Fitting a minibinder to a molybdopterin-dependent oxidoreductase

How does a small protein grip a surface where acidic side chains and serines sit among hydrophobic ones? Polar groups need new partners when they lose their water, and nonpolar groups need a close fit. That is the problem posed by this site on a molybdopterin-dependent oxidoreductase from Haloferacaceae.

Target sequence: MTTPVLVRGREKAELDQEEISELPHVTRDVAVTCASGPQHESTWVGVPLESIVEVAGSPSETTHLAVTSADDCHVYVAIGDAMSGLLAVERDGEALENPRLVVPGIGGMRTVKDVVEIEAVSLSPDTDPQQLERHPKIDESKR

Starting binder, 63 residues: QRRIAERRVQRRERQFKSYREYQKFRRFFRRNGINVVENPAEALSAAELERILDAAMAEVFAQ

This is the structural model for those sequences.
Amino acid sequence: MTTPVLVRGREKAELDQEEISELPHVTRDVAVTCASGPQHESTWVGVPLESIVEVAGSPSETTHLAVTSADDCHVYVAIGDAMSGLLAVERDGEALENPRLVVPGIGGMRTVKDVVEIEAVSLSPDTDPQQLERHPKIDESKR
Amino acid sequence: QRRIAERRVQRRERQFKSYREYQKFRRFFRRNGINVVENPAEALSAAELERILDAAMAEVFAQ
Repeated sequence: MTTPVLVRGREKAELDQEEISELPHVTRDVAVTCASGPQHESTWVGVPLESIVEVAGSPSETTHLAVTSADDCHVYVAIGDAMSGLLAVERDGEALENPRLVVPGIGGMRTVKDVVEIEAVSLSPDTDPQQLERHPKIDESKR
Repeated sequence: QRRIAERRVQRRERQFKSYREYQKFRRFFRRNGINVVENPAEALSAAELERILDAAMAEVFAQ
């Protein structure tokens, strides 16, 4: 892990490997969908997103977490979905090179690799989060 | 067992539109000395878990 994760809300914190190790960890079995393949269930270990929301000093009005990857993937996770998710550091017993967003969802999940920022935000009910999202272009090399 | 219990909790949590509802949800369990959010399968039958989750949701949305 070479880049700390920036966590923002009412508070701001940079979580490096040592700080992540000091936060609570949970183990969850979650299926994730690879970009070109079927769902693949794994056992994940990481920091519950609830703990990230606490570190951010999130206001009670927070509705979403805005998550940004190193390659400029930018997604929004509704707070209700986020509470069952984690910032994963381990998959199937093996350490990840960089933290990964893992959130169980209906009809499938999108994971965000190489997370660099998580921000607590309040979106108005009139805002469609999908219109704000960015996804990395598909790389010619396999990911 | 554990995955089924986790899904029952997740189903309720997905109804929250803001962190405020989640804070009320957690306060309910803390006040009653129950650790169902972190260990949903521990020490509870499926029927007991459903009853407690329903009671929590009623309190979260009572106002």

All structures and binding effects here are computed, and none has been measured. Each candidate adds mutations to the template, the best binder so far. Mutated residues belong to the binder, and the residues they touch belong to the target.

Problem: Glu13 in the binder's first helix grazes target Gly80, Met83 and Ser84, and Phe16 in the following loop grazes Ile79 and Gly80. What comes of changing glutamate 13 to glutamine and phenylalanine 16 to tryptophan?

Solution: Computed binding goes down sharply. Gln13 hydrogen-bonds to Ser84, Trp16 rests on Met83, and binder Ser18 engages Ser60 and Glu61, but these gains do not explain the loss.

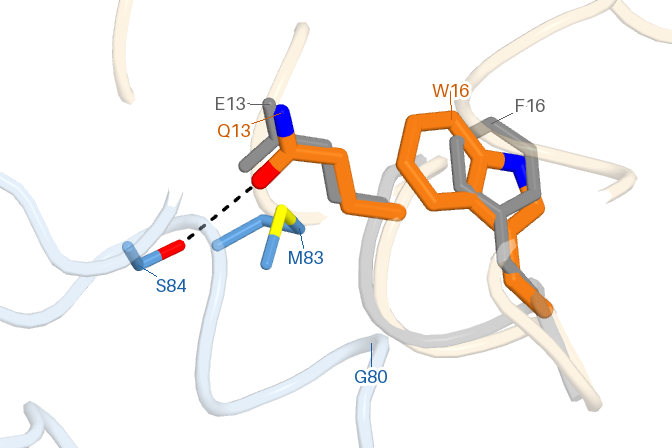
Glutamate 13 to glutamine and phenylalanine 16 to tryptophan, with old side chains gray, new ones orange, and target Gly80, Met83 and Ser84 blue. Throughout, dashed lines are the polar contacts of just the one model drawn; only those that persist from model to model count as bonds in the text.

Problem: In the binder's second helix, Arg20 and Gln23 hydrogen-bond to Ser60, and Arg20 forms a salt bridge with Glu61. Elsewhere, Arg14 brushes Gly80 and Asp81, and Val37 brushes Arg28. What about arginine 14 to phenylalanine, arginine 20 to lysine, glutamine 23 to aspartate and valine 37 to phenylalanine?

Solution: Predicted binding is far weaker. The binder cannot be placed reliably, and no single mutation can be blamed.

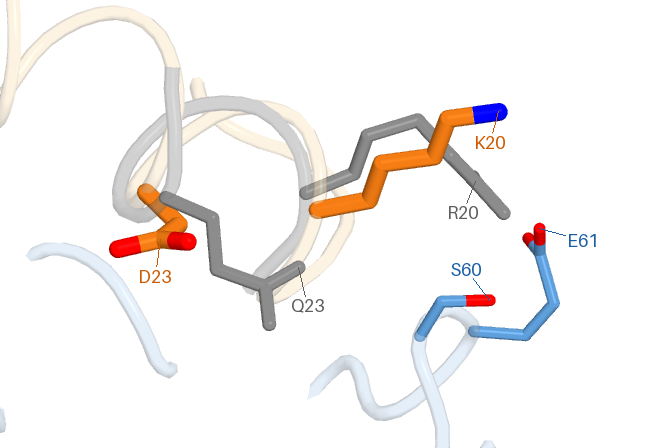
Arginine 20 to lysine and glutamine 23 to aspartate, beside target Ser60 and Glu61.

Problem: Glu21, in the second helix, makes no lasting target contact. Does shortening glutamate 21 to aspartate matter?

Solution: Predicted affinity is about the same, so the template stays. Asp21 also finds no partner, while binder Ser18 gains contact with Glu61 and binder Arg20 loses its salt bridge there.

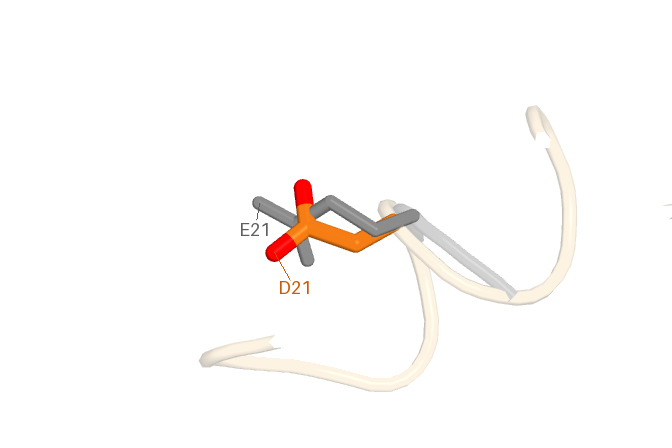
Glutamate 21 to aspartate, with no target residue close enough to show.

Problem: Arg14, in the first helix, lightly touches Gly80 and Asp81. What does arginine 14 to aspartate do?

Solution: It is predicted to diminish binding greatly. Asp14 puts a negative charge near target Asp81, so repulsion is the likely cause.

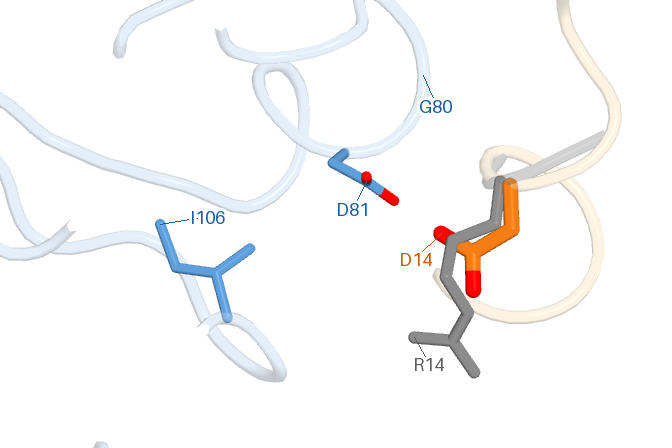
Arginine 14 to aspartate, near target Gly80, Asp81 and Ile106.

Problem: Glu13 only skims Gly80, Met83 and Ser84. How does glutamate 13 to histidine fare?

Solution: Computed binding goes up, and this candidate becomes the template. His13 lies against Met83 and hydrogen-bonds to Ser84. A mostly neutral ring probably suits the nonpolar methionine better than a carboxylate does.

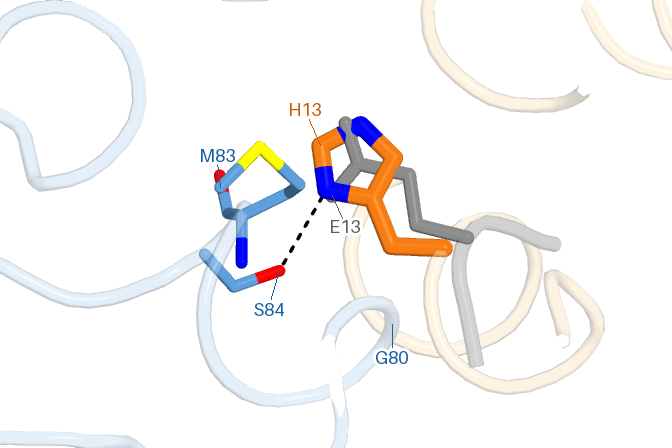
Glutamate 13 to histidine, beside target Gly80, Met83 and Ser84.

Problem: Gln10, in the first helix, sits against Ser84 and Pro104, while loop residue Ile34 has no regular target partner. What follows from glutamine 10 to glutamate with isoleucine 34 to valine?

Solution: Predicted binding hardly moves, and neither mutation is kept. Glu10, similar in shape to glutamine, keeps both contacts, and Val34 adds none.

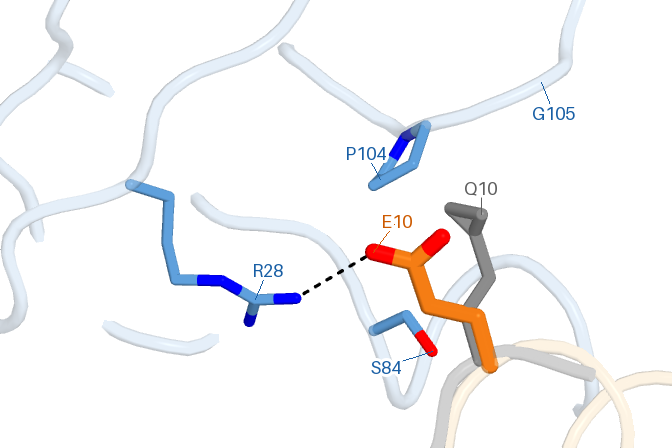
Glutamine 10 to glutamate, among target Arg28, Ser84, Pro104 and Gly105.

Problem: Arg20 holds Ser60 and Glu61, Gln23 bonds to Ser60, Arg14 skims Gly80 and Asp81, and Arg26 skims Glu50. What if we change arginine 14 to valine, arginine 20 to tyrosine, glutamine 23 to methionine and arginine 26 to glycine?

Solution: Predicted affinity is much lower, with no trustworthy bound structure. Removing three positive charges near target acids may contribute, as may putting a flexible glycine in a helix.

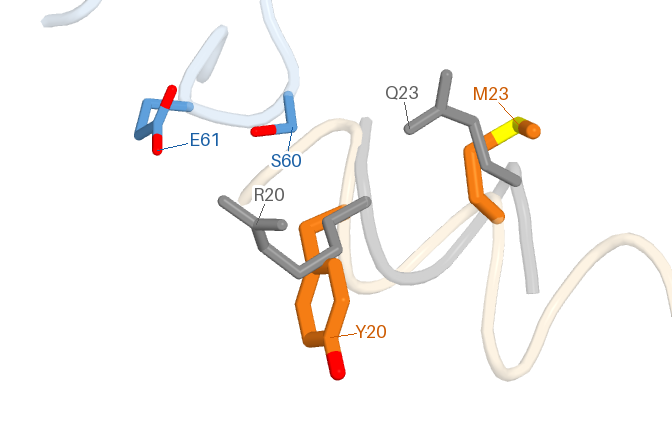
Arginine 20 to tyrosine and glutamine 23 to methionine, by target Ser60 and Glu61.

Problem: Tyr19, in the second helix, nestles against Val53, Ser58 and Ser60 and makes backbone hydrogen bonds with Ser60 and Thr62. Loop residue Glu38 grazes Val26 and Arg28. How do tyrosine 19 to threonine and glutamate 38 to asparagine perform?

Solution: The candidate is predicted to bind far more weakly. Thr19 reaches Pro59, Ser60, Thr62 and Ile79 but leaves Val53 and Ser58, and Asn38 grazes only Val26. Binder Gln23 loses its Ser60 bond, though binder Gln10 gains one to Pro104. Losing the ring is a plausible cause, but it is not tested alone here.

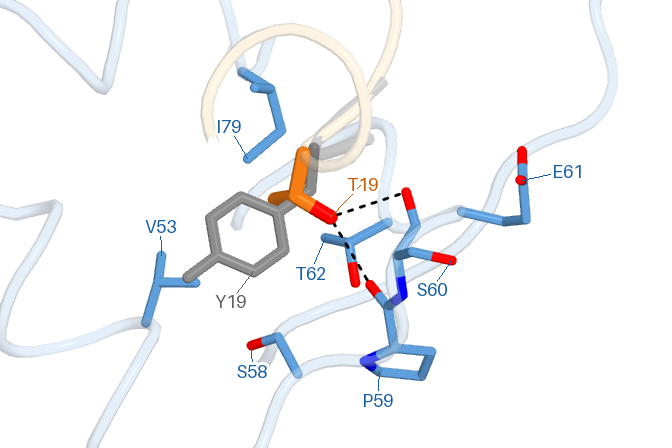
Tyrosine 19 to threonine, near target Val53, Ile79 and the Ser58 to Thr62 loop.

Problem: Gln10 leans on Ser84 and Pro104. What does glutamine 10 to glutamate do alone?

Solution: Computed binding holds steady, and the template stays. Both contacts persist, suggesting that shape matters more than charge here.

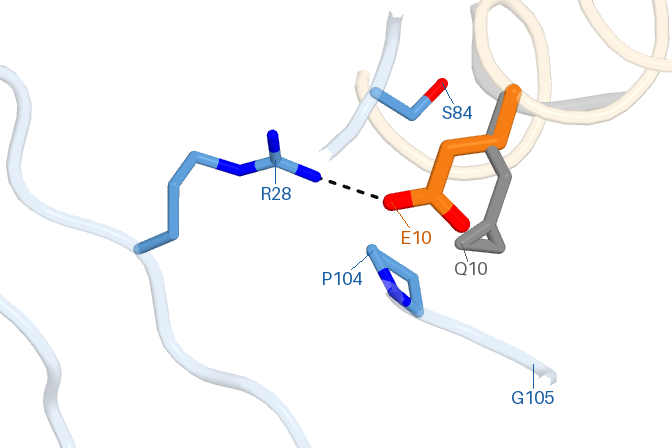
Glutamine 10 to glutamate, with target Arg28, Ser84, Pro104 and Gly105.

Problem: Tyr19 spans target Val53 and the loop around Ser60. What happens on changing tyrosine 19 to glutamate?

Solution: Predicted binding is much weaker. Glu19 still touches Ser60 and bonds to Thr62, but gives up Val53, Ser58 and the Ser60 backbone bond. Binder Gln23 also loses its Ser60 bond, while binder Arg20 gains one. Like threonine, glutamate probably cannot fill the space the ring occupies.

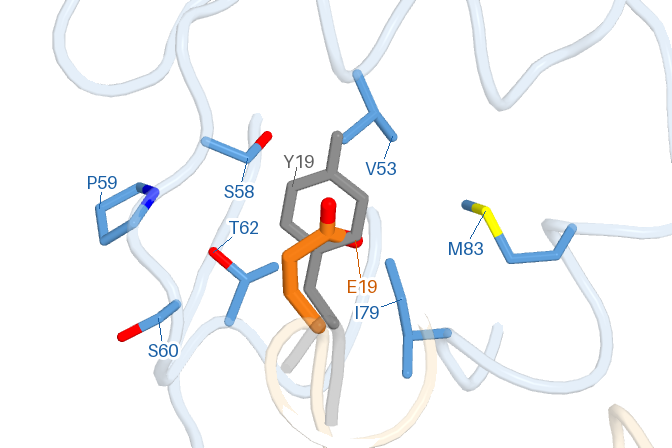
Tyrosine 19 to glutamate, with target residues including Val53, Ser58, Ser60 and Thr62.

Problem: Arg2 brushes Thr27, Glu6 brushes Thr27 and Arg28, Arg7 has no stable contact, and Phe16 skims Ile79 and Gly80. What about arginine 2 to glutamate, glutamate 6 to alanine, arginine 7 to glutamate and phenylalanine 16 to valine?

Solution: Computed binding goes down steeply, and the binder's position becomes uncertain. Either the first helix's more negative charge or the missing ring could be responsible.

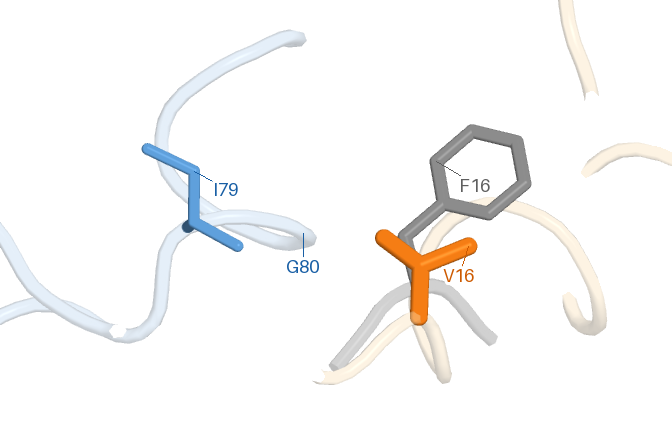
Phenylalanine 16 to valine, beside target Ile79 and Gly80.

Problem: Arg3 touches Asp29 and pairs with Glu41, Phe16 grazes Ile79 and Gly80, Tyr19 grips Val53 and the Ser60 loop, and Tyr22 covers Glu50 and Met83. What results from arginine 3 to lysine, phenylalanine 16 to alanine, tyrosine 19 to phenylalanine and tyrosine 22 to leucine?

Solution: Together they are predicted to diminish binding severely, and no dependable complex emerges. Trimming three aromatic side chains at once may undo the fit.

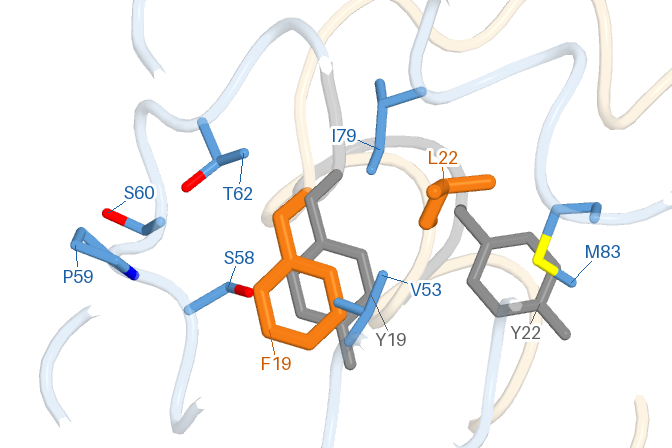
Tyrosine 19 to phenylalanine and tyrosine 22 to leucine, near target Val53, Ser60, Ile79 and Met83.

Problem: Loop residue Ser18 lightly touches Ser60, Glu61, Thr62 and Ile79, while Phe29 in the second helix has no persistent target contact. What comes of serine 18 to threonine and phenylalanine 29 to methionine?

Solution: Predicted affinity is higher, and both join the template. Thr18 adds only a faint contact with Thr63, and Met29 adds none. However, binder Tyr19 now reaches Ile79 and binder Val37 settles on Pro48 and Glu50, while binder Arg3 leaves Asp29. The pair may act indirectly, adjusting how the binder sits.

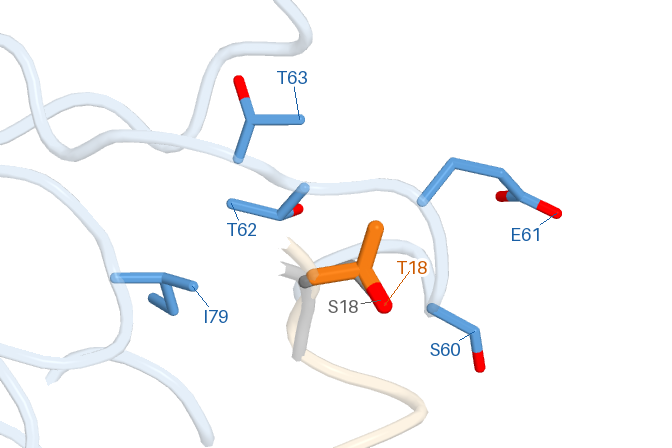
Serine 18 to threonine, alongside target Ser60 through Thr63 and Ile79.

Problem: Glu6 now forms a salt bridge with Arg28, and Phe16 still skims Ile79 and Gly80. How do glutamate 6 to lysine and phenylalanine 16 to aspartate fare?

Solution: This candidate is predicted to bind much more weakly, and its placement is unreliable. Lysine could repel target Arg28, and aspartate may be poorly suited to hydrophobic Ile79.

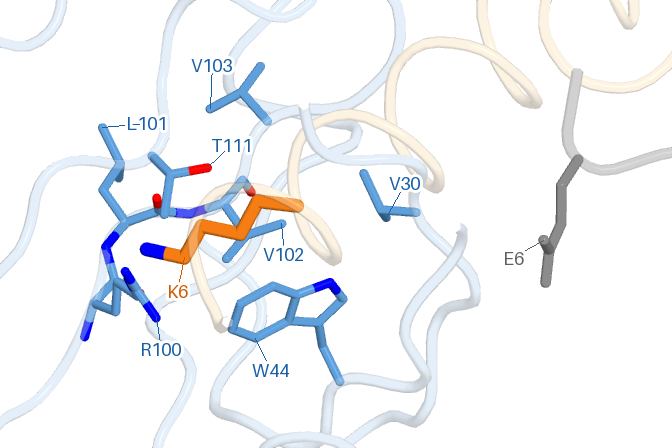
Glutamate 6 to lysine, overlaid on the template's pose, with target residues including Val30, Trp44 and Arg100.

Problem: His13 contacts Met83 and Ser84, while loop residues Gln1, Ile34 and Asn39 have no lasting target partners. What follows from glutamine 1 to serine, histidine 13 to leucine, isoleucine 34 to valine and asparagine 39 to proline?

Solution: The set is predicted to boost binding, and all four enter the template. Leu13 fits against Met83 and Ser84 without the hydrogen bond, and binder Gln10 slips off Pro104. Leucine plausibly suits the methionine, though the other mutations may share the credit.

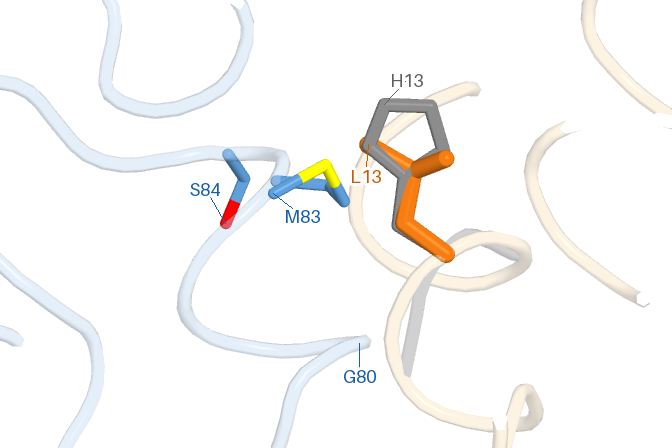
Histidine 13 to leucine, beside target Gly80, Met83 and Ser84.

Problem: Gln10 now rests only on Ser84. What does glutamine 10 to glutamate do in this setting?

Solution: Predicted affinity is essentially unchanged, so the template stands. Glu10 adds Pro104 and binder Glu6 leans on Arg28, without evident benefit.

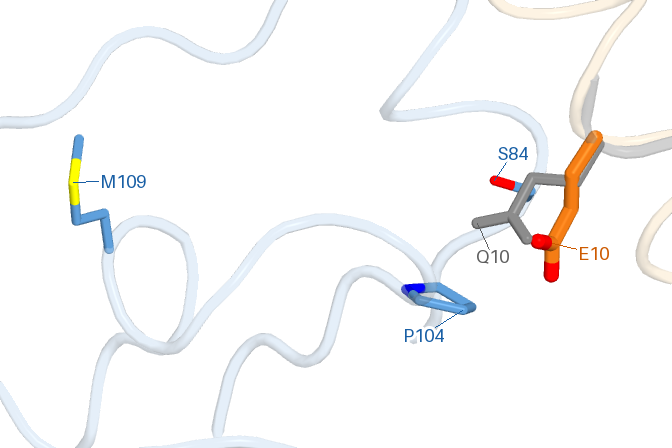
Glutamine 10 to glutamate, near target Ser84, Pro104 and Met109.

Problem: Arg8, in the first helix, has no consistent target contact, and Gln10 touches Ser84. What about arginine 8 to leucine with glutamine 10 to glutamate?

Solution: Computed binding stays about level, and neither is kept. Leu8 finds no partner, and Glu10 trades Ser84 for Pro104.

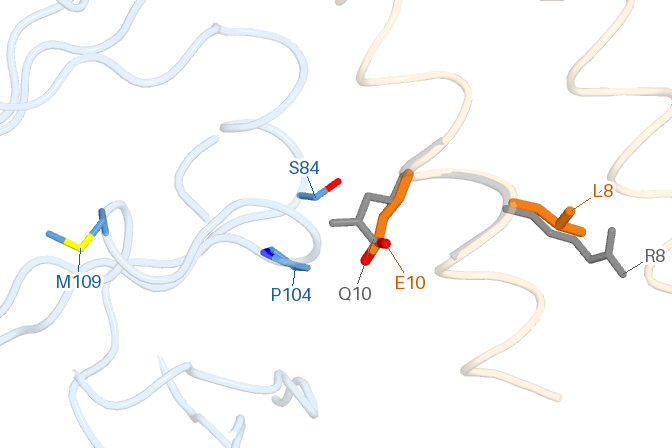
Glutamine 10 to glutamate and arginine 8 to leucine, with target Ser84, Pro104 and Met109.

The best design overall carries Ser1, Leu13, Thr18, Met29, Val34 and Pro39, and its predicted binding is far stronger than the starting binder's, with a confidently modelled interface.

Final sequence: SRRIAERRVQRRLRQFKTYREYQKFRRFMRRNGVNVVEPPAEALSAAELERILDAAMAEVFAQ

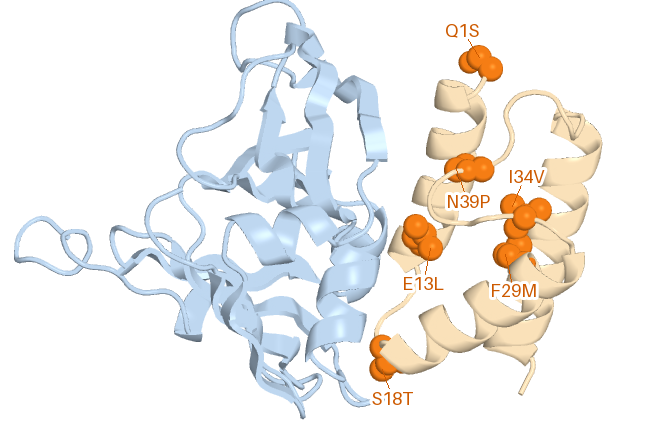
The final complex, with the target pale blue, the binder pale orange and mutated side chains as orange spheres.

What does this target want? The predictions favor tyrosine at binder position 19, lying against target Val53, Ser58, Ser60 and Ile79 while its backbone bonds to the Ser60 loop. Binder Arg20 and Gln23 add hydrogen bonds to that loop, and binder Tyr22 and Val37 gather around target Glu50. At binder position 13, the predictions favor a side chain that can lie against Met83, such as histidine or, in the best design, leucine.

Around these contacts, the modelled charges are complementary. Binder Arg3 pairs with target Asp29 and Glu41, Arg14 with target Asp81, Arg26 with target Glu50 and Glu54, and Glu6 with target Arg28. Binder position 10 accepts glutamine or glutamate about equally.

The clearest things to avoid are aspartate at binder position 14 and glutamate at 19. Keeping binder Phe16 also looks prudent: every candidate that replaces it has much lower predicted affinity, although each carries other mutations too.